Side-chain replacements in a nanobody against beta-hydroxyacyl-ACP dehydratase

The nanobody covered a surface of helix, strand and loop on beta-hydroxyacyl-ACP dehydratase from Flavobacteriales, where hydrophobic side chains lay among charged groups and exposed backbone. All structures and binding effects described here were computed and would need experiments to confirm them.

Target sequence: MTTSKKIPAVDLIPQKEPFVFVDHVFDFTDKMFKSTFEVPENHVFVEDGELLKAGFVEVVAQSLAAGLTFFNKDESPKIGFIGEVKGFKINGKAKVKDVLDVAVEVQNEVFNVLIISGKISIQGNLIAEGLLKLVIQDQ

Starting nanobody: QVQLQESGGGLVQAGGSLRLSCAASGSISGFDALTWYRQAPGKQREWVATMFGSGRTVYASSVEGRFTLSRDNAKNTVYLQMNSLKPEDTAVYYCNLYLEDDAYWGQGTQVTVSS

Predicted starting complex, target first:
């Protein structure tokens, strides 16, 4: 299922300002969805007009959390955290006012661990990608 | 590959202080960010504070003015000094390190603040 409606992420994640790294989620399929994040001028992870590398990882992590929350909104809530990030390649820069286009794909699930592919593009150019492990905890 | 060990947790009365340590098994020179999170029972992990490689620090509003980050590069350790502790600060505290395109997590240390 593909939808063009962008859904605000603010009520889909537990994080609050100033630690927010996702604006909208959209285009849901069985294992994939997209999000956007416009880099704010005064974001705490911005230095010298650029988003720090750790911010790219958080963009993907919060995009994942928002997308899974929305996709599963009719089910019991689950608590999860990122347990591992390996080889997150950053080949470009994200400056203030850049709009990050994020693609998230659930590649595999083993017990309570999801293997997630995250990709970040700016105006169609891939600037970062990597794999994350999301650990789902029962409440 | 780096392993992280948190320590310094314990039981303390409200108004008291604790200093948490996040010690790395190797050099943390050049890290991008070191972040403390906390998780109370039945709640999501909450961001507490981040130290960037530049030395700049940022804090959640709930802890700003009470918690302070510092680092000792010779010991590959970042500290979280927690003052004026409140029962609401009770949680398992985890450190997370972003270094060389990888992220590492410790196993957590329990902080319990009694009223």
């Amino acid at each position: 299922m593909t939808t063009s409606k962008k859904i605000p992420a603010v009520d889909l994640i537990p994080q609050k300002e100033p630690f927010v790294f996702v604006d909208h989620v959209f285009d849901f399929t069985d294992k994939m969805f997209k999000s956007t994040f416009e880099v704010p001028e005064n974001h705490v992870f911005v230095e010298d007009g650029e988003l720090l590398k750790a911010g790219f990882v958080e963009v993907v992590a919060q995009s994942l959390a928002a997308g899974l929350t929305f996709f599963n909104k009719d089910e019991s809530p689950k608590i999860g955290f990122i347990g591992e990030v390996k080889g997150f390649k950053i080949n470009g820069k994200a400056k203030v006012k850049d709009v990050l286009d994020v693609a998230v794909e659930v590649q595999n699930e083993v017990f309570n661990v999801l293997i997630i592919s995250g990709k970040i593009s700016i105006q169609g150019n891939l600037i970062a990608e990597g794999l994350l492990k999301l650990v789902i905890q029962d409440q | 590959q780096v392993q992280l060990q948190e320590s310094g947790g314990g039981l303390v009365q409200a108004g008291g202080s604790l200093r948490l340590s996040c010690a790395a098994s190797g050099s943390i020179s050049g890290f991008d960010a070191l972040t403390w999170y906390r998780q109370a029972p039945g709640k999501q992990r909450e961001w507490v504070a981040t130290m960037f490689g530049s030395g700049r620090t940022v804090y959640a509003s709930s802890v700003e003015g009470r918690f302070t980050l510092s680092r000792d590069n010779a010991k590959n350790t970042v500290y979280l000094q927690m003052n004026s502790l409140k029962p609401e600060d009770t949680a398992v505290y985890y450190c997370n390190l972003y270094l060389e395109d990888d992220a590492y997590w410790g196993q957590g240390t329990q902080v319990t603040v009694s009223s």

Numbering runs sequentially along each chain, without an antibody scheme. The binder's CDR1 and CDR2 faced the target from Val44 to Ala54, CDR3 reached from target Lys53 across to Val85 and Phe88, and the framework covered target Phe19 and Phe81. Each step made replacements in the template, meaning the best binder so far.

1. F52W+S54A+Y98D changed CDR2 and CDR3. The binder's Phe52 had rested against target Phe45 and Leu52, Ser54 had hydrogen-bonded to target Glu47, and Tyr98 had covered target Lys53, Ala54 and Val57. The variant was predicted to bind much more weakly, and no reliable placement emerged. Losing a hydroxyl and putting charge on a largely nonpolar patch may both have contributed.

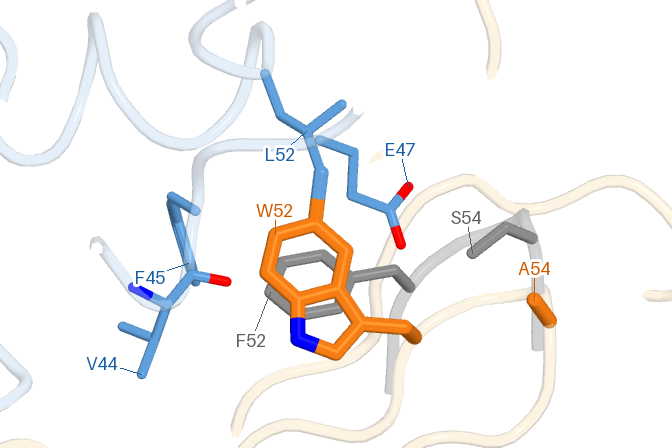
F52W and S54A near target Phe45, Glu47 and Leu52, with old side chains gray, new ones orange and target residues blue. In every panel, a dashed line is a polar contact in that particular model; the text follows the consensus of the predictions, so the two can differ.

2. In A33N+Y98F+D102V, Tyr98 lost its hydroxyl, Ala33 of CDR1 had only grazed target Ala54, and Asp102 of CDR3 had bonded to the backbone of target Gly87. The combination was expected to hurt. Phe98 reached target Ile90, but Asn33 added little and Val102 had no lasting contact. Despite new salt bridges elsewhere, the binder's Asp32 and Asp101 lost bonds to the target backbone, a possible cause.

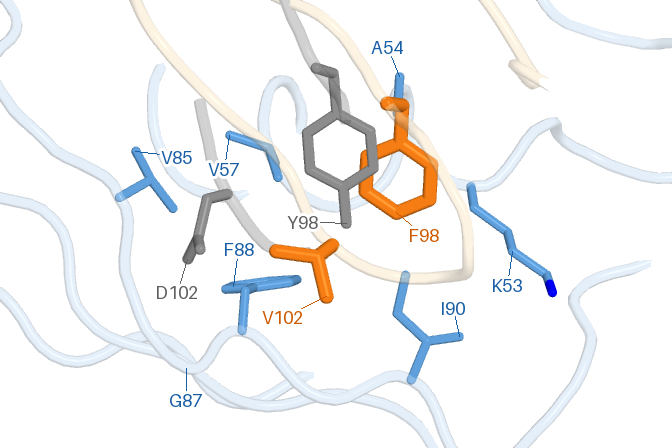
Y98F and D102V with target Lys53, Ala54, Gly87 and Ile90.

3. G30D+S54N+Y98W altered Gly30, a CDR1 residue clear of the target, along with Ser54 beside target Glu47 and Tyr98 on the target helix. Weaker binding was predicted. Asp30 remained out of contact, and Asn54 kept the hydrogen bond. Trp98 reached target Phe88, but both it and the binder's Asp32 left target Lys53, perhaps because the larger ring fitted less well.

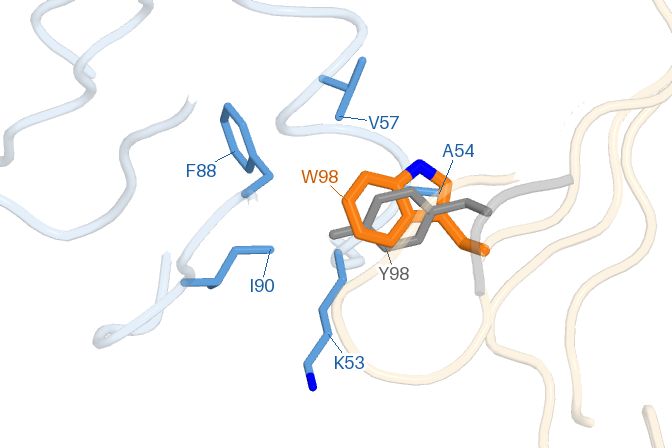
Y98W among target Lys53, Ala54, Val57 and Phe88.

4. D32K+F52I+Y98F reversed the charge of CDR1 Asp32, which had leaned on target Lys53 and bonded to the Ala54 backbone, and trimmed the rings' positions at 52 and 98 to smaller side chains. This was expected to hurt badly. Ile52 and Phe98 retained their predecessors' partners, whereas Lys32 merely brushed target Leu52. A positive charge beside target Lys53 was a plausible liability.

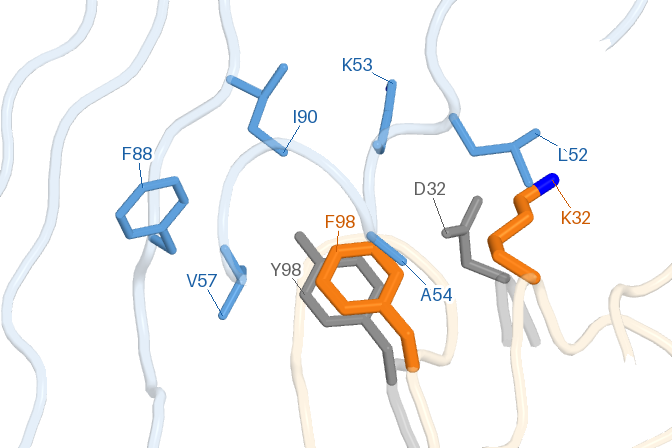
Y98F and D32K beside target Leu52, Lys53 and Ala54.

5. T50Q+Y98P+D101E replaced Tyr98 together with CDR2 Thr50, which had touched target Phe45, and CDR3 Asp101, whose backbone had paired with that of target Phe88. Predicted binding fell sharply, leaving no dependable model of the complex. Proline removes an aromatic surface and restricts the backbone, which could have distorted CDR3.

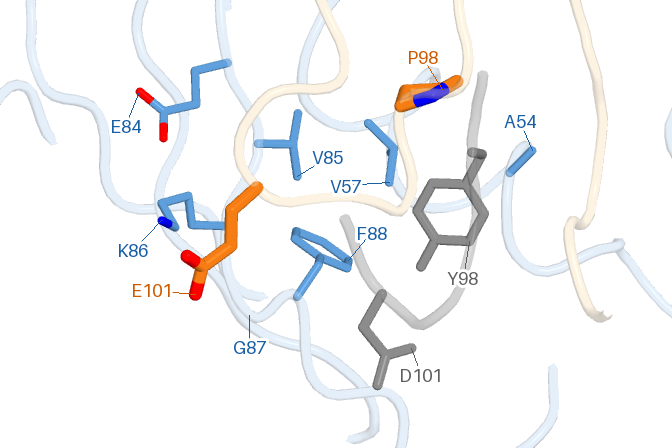
D101E and Y98P overlaid on the template's pose, near target Ala54, Val57 and Phe88.

6. T50R+Y98R+D101E revisited the same positions, which faced target Phe45, the helix and Phe88 respectively. Much weaker binding was predicted, with the binder's position unresolved. The arginines would have brought long, charged chains to nonpolar surfaces, although Glu101, shared with step 5, could also have mattered.

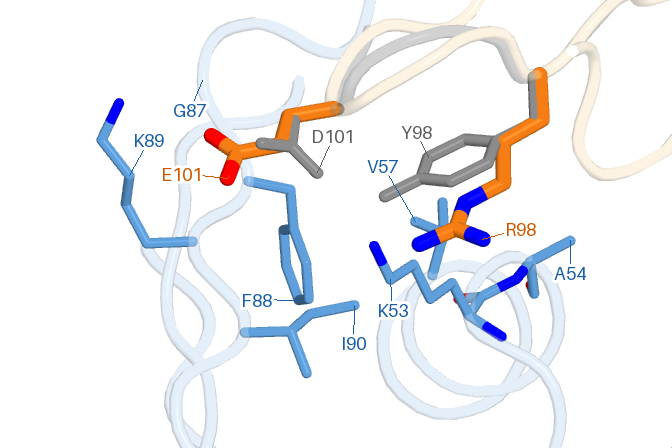
Y98R and D101E overlaid on the template's pose, near target Lys53, Val57 and Phe88.

7. R56F+D101N changed Asp101, next to target Phe88, and CDR2 Arg56, which had formed a salt bridge with target Glu47 and a hydrogen bond to the Val44 backbone. The pair was expected to hurt greatly. The binder docked differently, with Phe56 against target Val57, Ile82 and Val85, and Asn101 skimming target Lys16 to Pro18. Arginine's polar contacts may have helped set the original orientation.

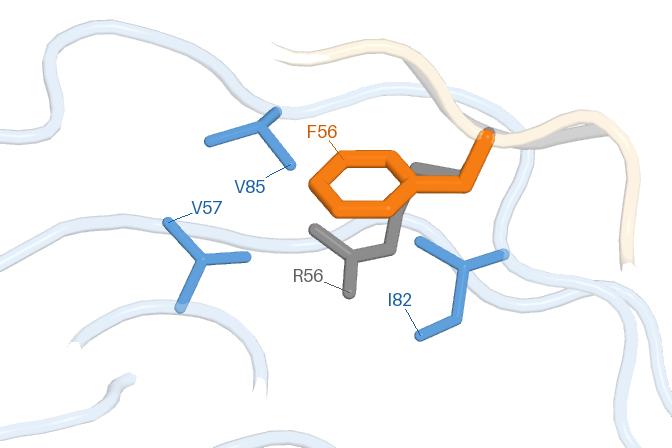
R56F with target Val57, Ile82 and Val85, the template overlaid on the variant's pose.

8. F52H+V58K+D102Y put polar side chains in place of CDR2 Phe52, on target Phe45 and Leu52, and Val58, on target Val44, and removed the Asp102 side chain from beside target Gly87. The variant was predicted to bind more weakly. In a shifted pose, His52 and Lys58 bonded to the backbone of target Val44 and His43 respectively, but His52 left Phe45, and Tyr102 hardly met target Val85. The new bonds apparently did not repay the lost contacts.

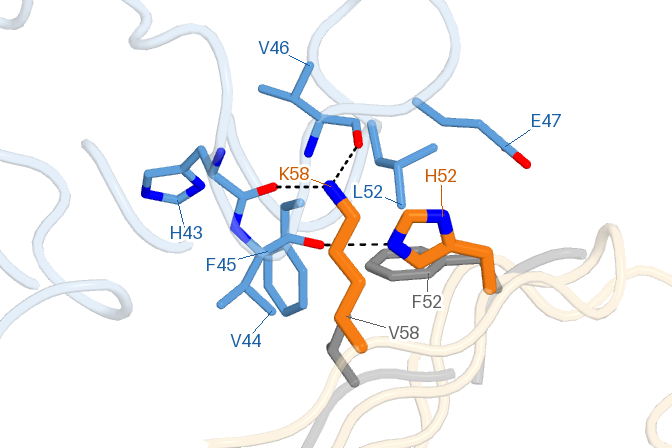
F52H and V58K with target His43, Val44, Phe45 and Leu52.

9. T50E+F52A+D101S altered both Thr50 and Phe52 over target Phe45, plus Asp101 at target Phe88. A steep loss of binding was predicted, and the complex could not be modelled with confidence. Removing a ring and adding a carboxylate probably left target Phe45 poorly covered.

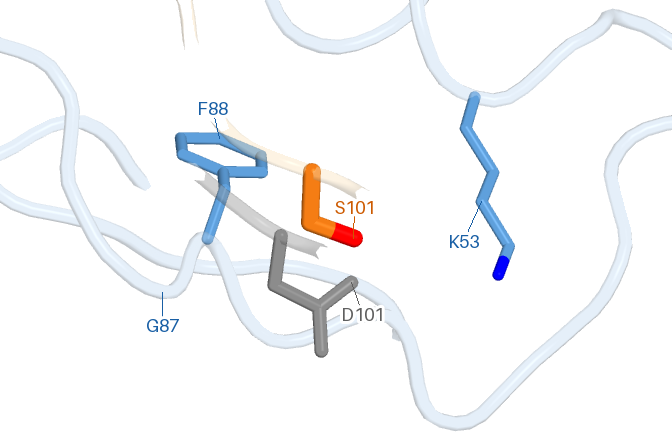
D101S near target Lys53, Gly87 and Phe88.

10. F52W+A103I enlarged Phe52, over target Phe45 and Leu52, and CDR3 Ala103, which had nestled against target Val85 and paired with its backbone. The added bulk was expected to hurt severely. No trustworthy arrangement was found, so crowding at either site remained a guess.

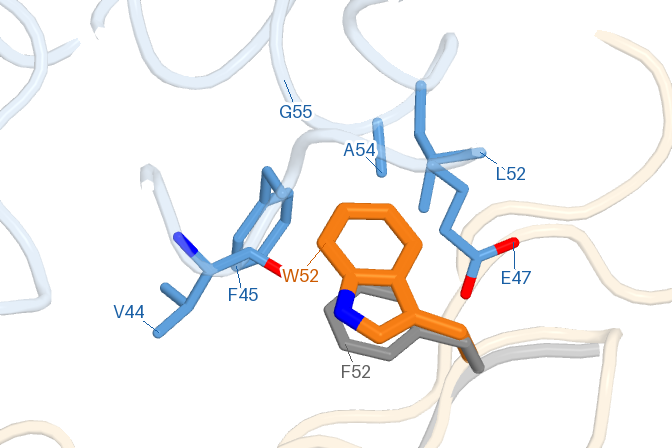
F52W overlaid on the template's pose, near target Phe45, Glu47 and Leu52.

11. A33G+Y98F removed a methyl group that had grazed target Ala54 and the hydroxyl from the ring covering target Lys53, Ala54 and Val57. This variant was predicted to bind more tightly and became the template. The pose shifted: Phe98 added target Ile90, Gly33 lay lightly by target Leu52, and framework Tyr37 and Arg45 engaged target Glu58, though Asp32 lost its bond to target Ala54. The trimming may have let the binder settle differently. Phe98 had also appeared in steps 2 and 4, so it did not guarantee a gain.

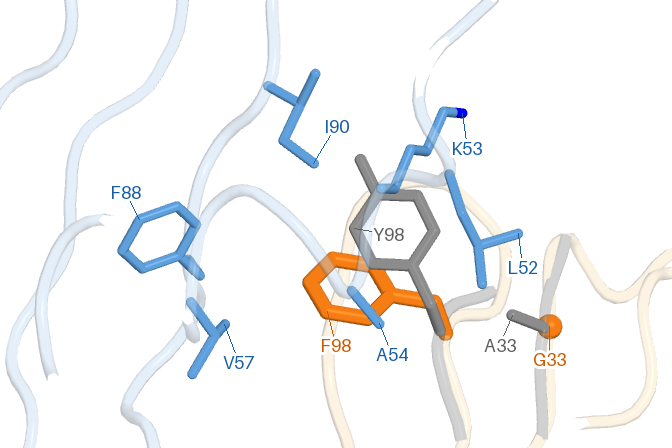
Y98F and A33G near target Leu52, Ala54 and Ile90, the previous design overlaid on the variant's pose.

12. G30D+G33A+F98Y added an acid at the noncontacting Gly30 and reverted Gly33, by target Leu52, and Phe98, on the helix and target Ile90. Binding was predicted to be far weaker. The pose moved, Tyr98 lacked contact with target Lys53 and Ile90, and the binder's Tyr37 left target Glu58. This supported the pair from step 11, although Asp30, still away from the target, may have carried its own cost.

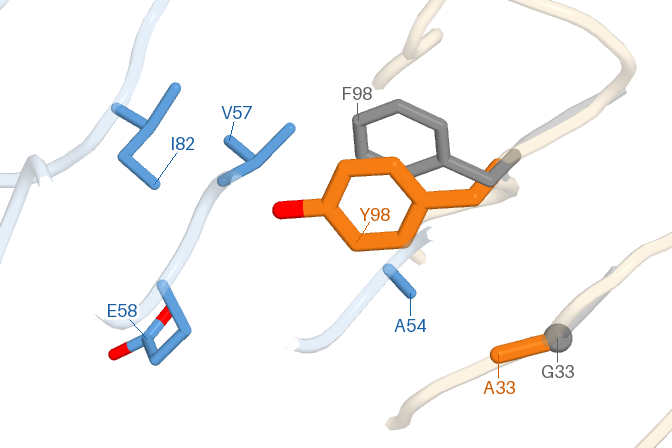
F98Y and G33A near target Ala54, Val57 and Glu58, the template overlaid on the variant's pose.

13. G33D+S54A+R56H changed Gly33, by target Leu52, and both Ser54 and Arg56, which had engaged target Glu47, the arginine now also bonding to the Val46 backbone. The set was expected to hurt considerably. Asp33 met target Leu52 and bonded to the Ala54 backbone, but Ala54 of the binder touched nothing consistently, His56 scarcely reached target Glu47, and Phe52 left target Phe45. Loosening CDR2 probably outweighed the gain in CDR1.

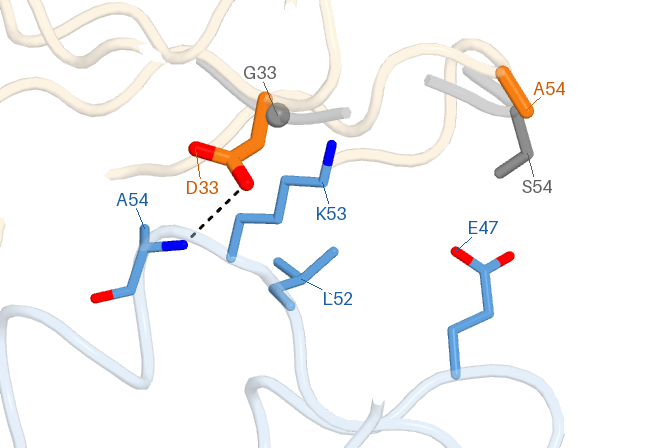
G33D and S54A with target Glu47, Leu52 and Ala54.

14. G33V+V58Y enlarged two residues in only faint contact, Gly33 with target Leu52 and Val58 with target Val44. Much weaker binding was predicted. Without a credible placement of the binder, contacts could not show which replacement was responsible.

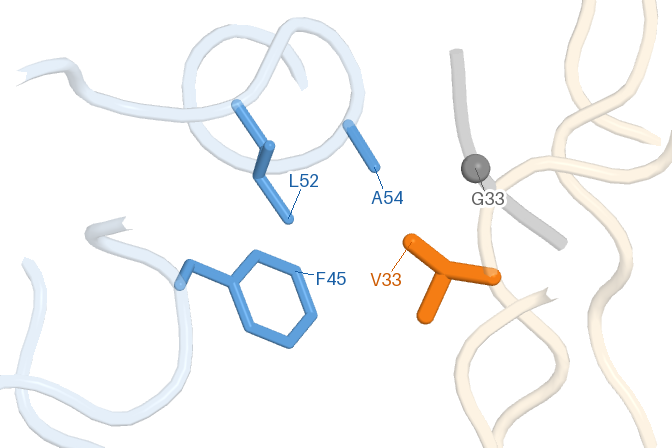
G33V near target Phe45, Leu52 and Ala54.

15. D32E+G33V+T57L lengthened Asp32, which had touched target Lys53 and bonded to its backbone, enlarged Gly33 by target Leu52, and replaced the noncontacting Thr57 of CDR2. The combination was expected to help and became the template. Glu32 lay along target Leu52 and Lys53, bonding to the backbone of Lys53 and Ala54, while Val33 pressed against target Phe45 and Ala54. Leu57 stayed out of contact. Greater reach and nonpolar filling plausibly worked together. Val33 was thus tolerable here, suggesting that step 14 suffered from Tyr58 or from lacking these companions.

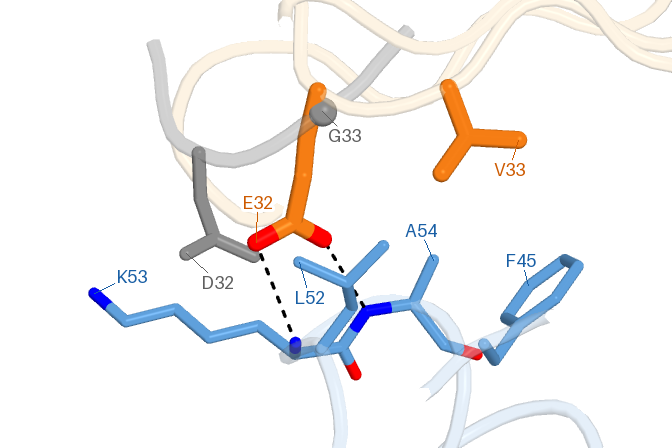
D32E and G33V with target Phe45, Leu52, Lys53 and Ala54.

16. T50Q+F98I+D101E replaced Thr50, now just skimming target Phe19 and Phe45, Phe98 on target Lys53 and Ala54, and Asp101, now salt-bridged to target Lys53. The variant was predicted to bind far more weakly and found no convincing position. Branched isoleucine may have substituted poorly for a flat ring, but the other replacements had also featured in step 5.

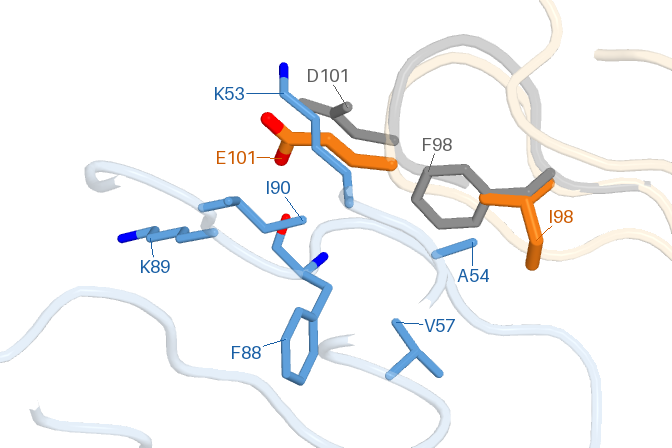
F98I and D101E overlaid on the template's pose, near target Lys53, Ala54 and Phe88.

17. F52V+R56Q+A103S altered Phe52 on target Val44, Phe45 and Leu52, Arg56 at target Glu47 and Val44, and Ala103 at target Val85. These replacements were expected to hurt substantially. Val52 retained only target Leu52, Gln56 lost its hold, and Ser103 no longer paired with the target backbone. Both CDR2 and CDR3 appeared to lose their grip.

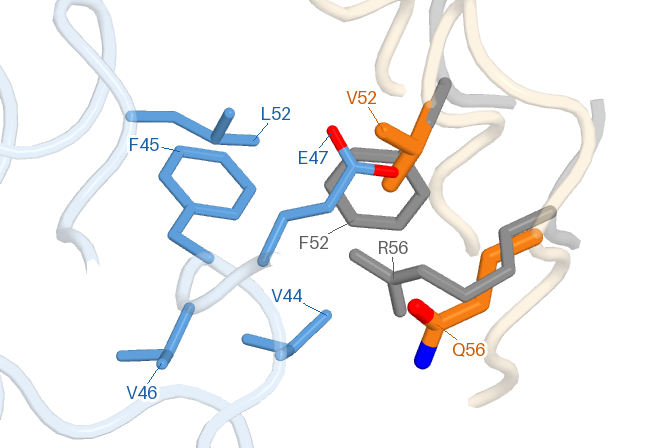
F52V and R56Q with target Phe45, Glu47 and Leu52.

18. F52Y+S54G+A103G added a hydroxyl to the ring over target Phe45 and removed the side chains facing target Glu47 and Val85. The prediction was for much weaker binding. Tyr52 left target Phe45 and bonded to the Val44 backbone, while the binder's Arg56 lost that bond. Gly54 had no lasting partner, and Gly103 lost its backbone pairing, perhaps through added flexibility.

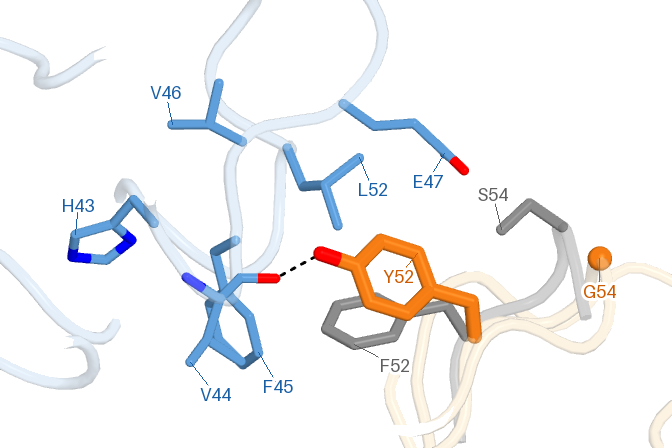
F52Y and S54G with target Val44, Phe45 and Glu47.

The best design came from step 15. It differed from the start by D32E+A33V+T57L+Y98F and was predicted to bind much more tightly, with a confidently modelled interface.

Final nanobody: QVQLQESGGGLVQAGGSLRLSCAASGSISGFEVLTWYRQAPGKQREWVATMFGSGRLVYASSVEGRFTLSRDNAKNTVYLQMNSLKPEDTAVYYCNLFLEDDAYWGQGTQVTVSS

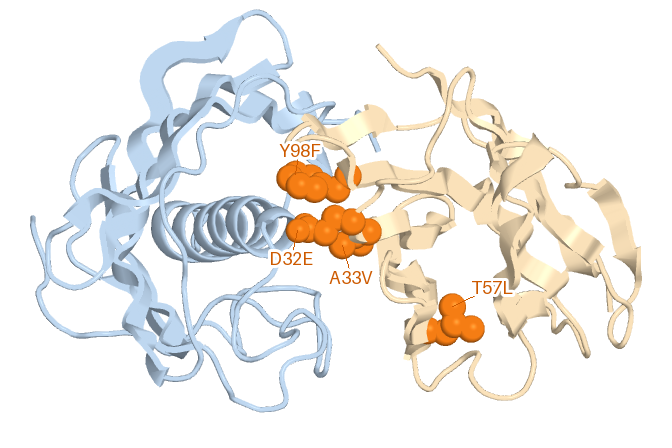
The final complex, target pale blue and binder pale orange, with side chains that differ from the start as orange spheres.

The predictions favored nonpolar cover for target Phe45, Leu52 and Ala54, supplied by the binder's Val33, Phe52 and Phe98. Around target Lys53 they favored acids: Glu32 reached the backbone and Asp101 formed a salt bridge. Target Glu47 was matched by the hydroxyl of Ser54 and the positive charge of Arg56. Along target Ile82 to Gly87, the binder's Asp102, small Ala103 and Trp105 made hydrogen bonds to the backbone, while framework Tyr37, Arg45 and Trp47 covered target Phe19 and Phe81.

The predictions disfavored variants that replaced binder Phe52, Ser54, Arg56, Asp101, Asp102 or Ala103, put lysine at 32, enlarged Thr50 or Val58, or put a charged or nonaromatic residue at 98. Since replacements always came in groups, these preferences describe combinations more securely than any single side chain.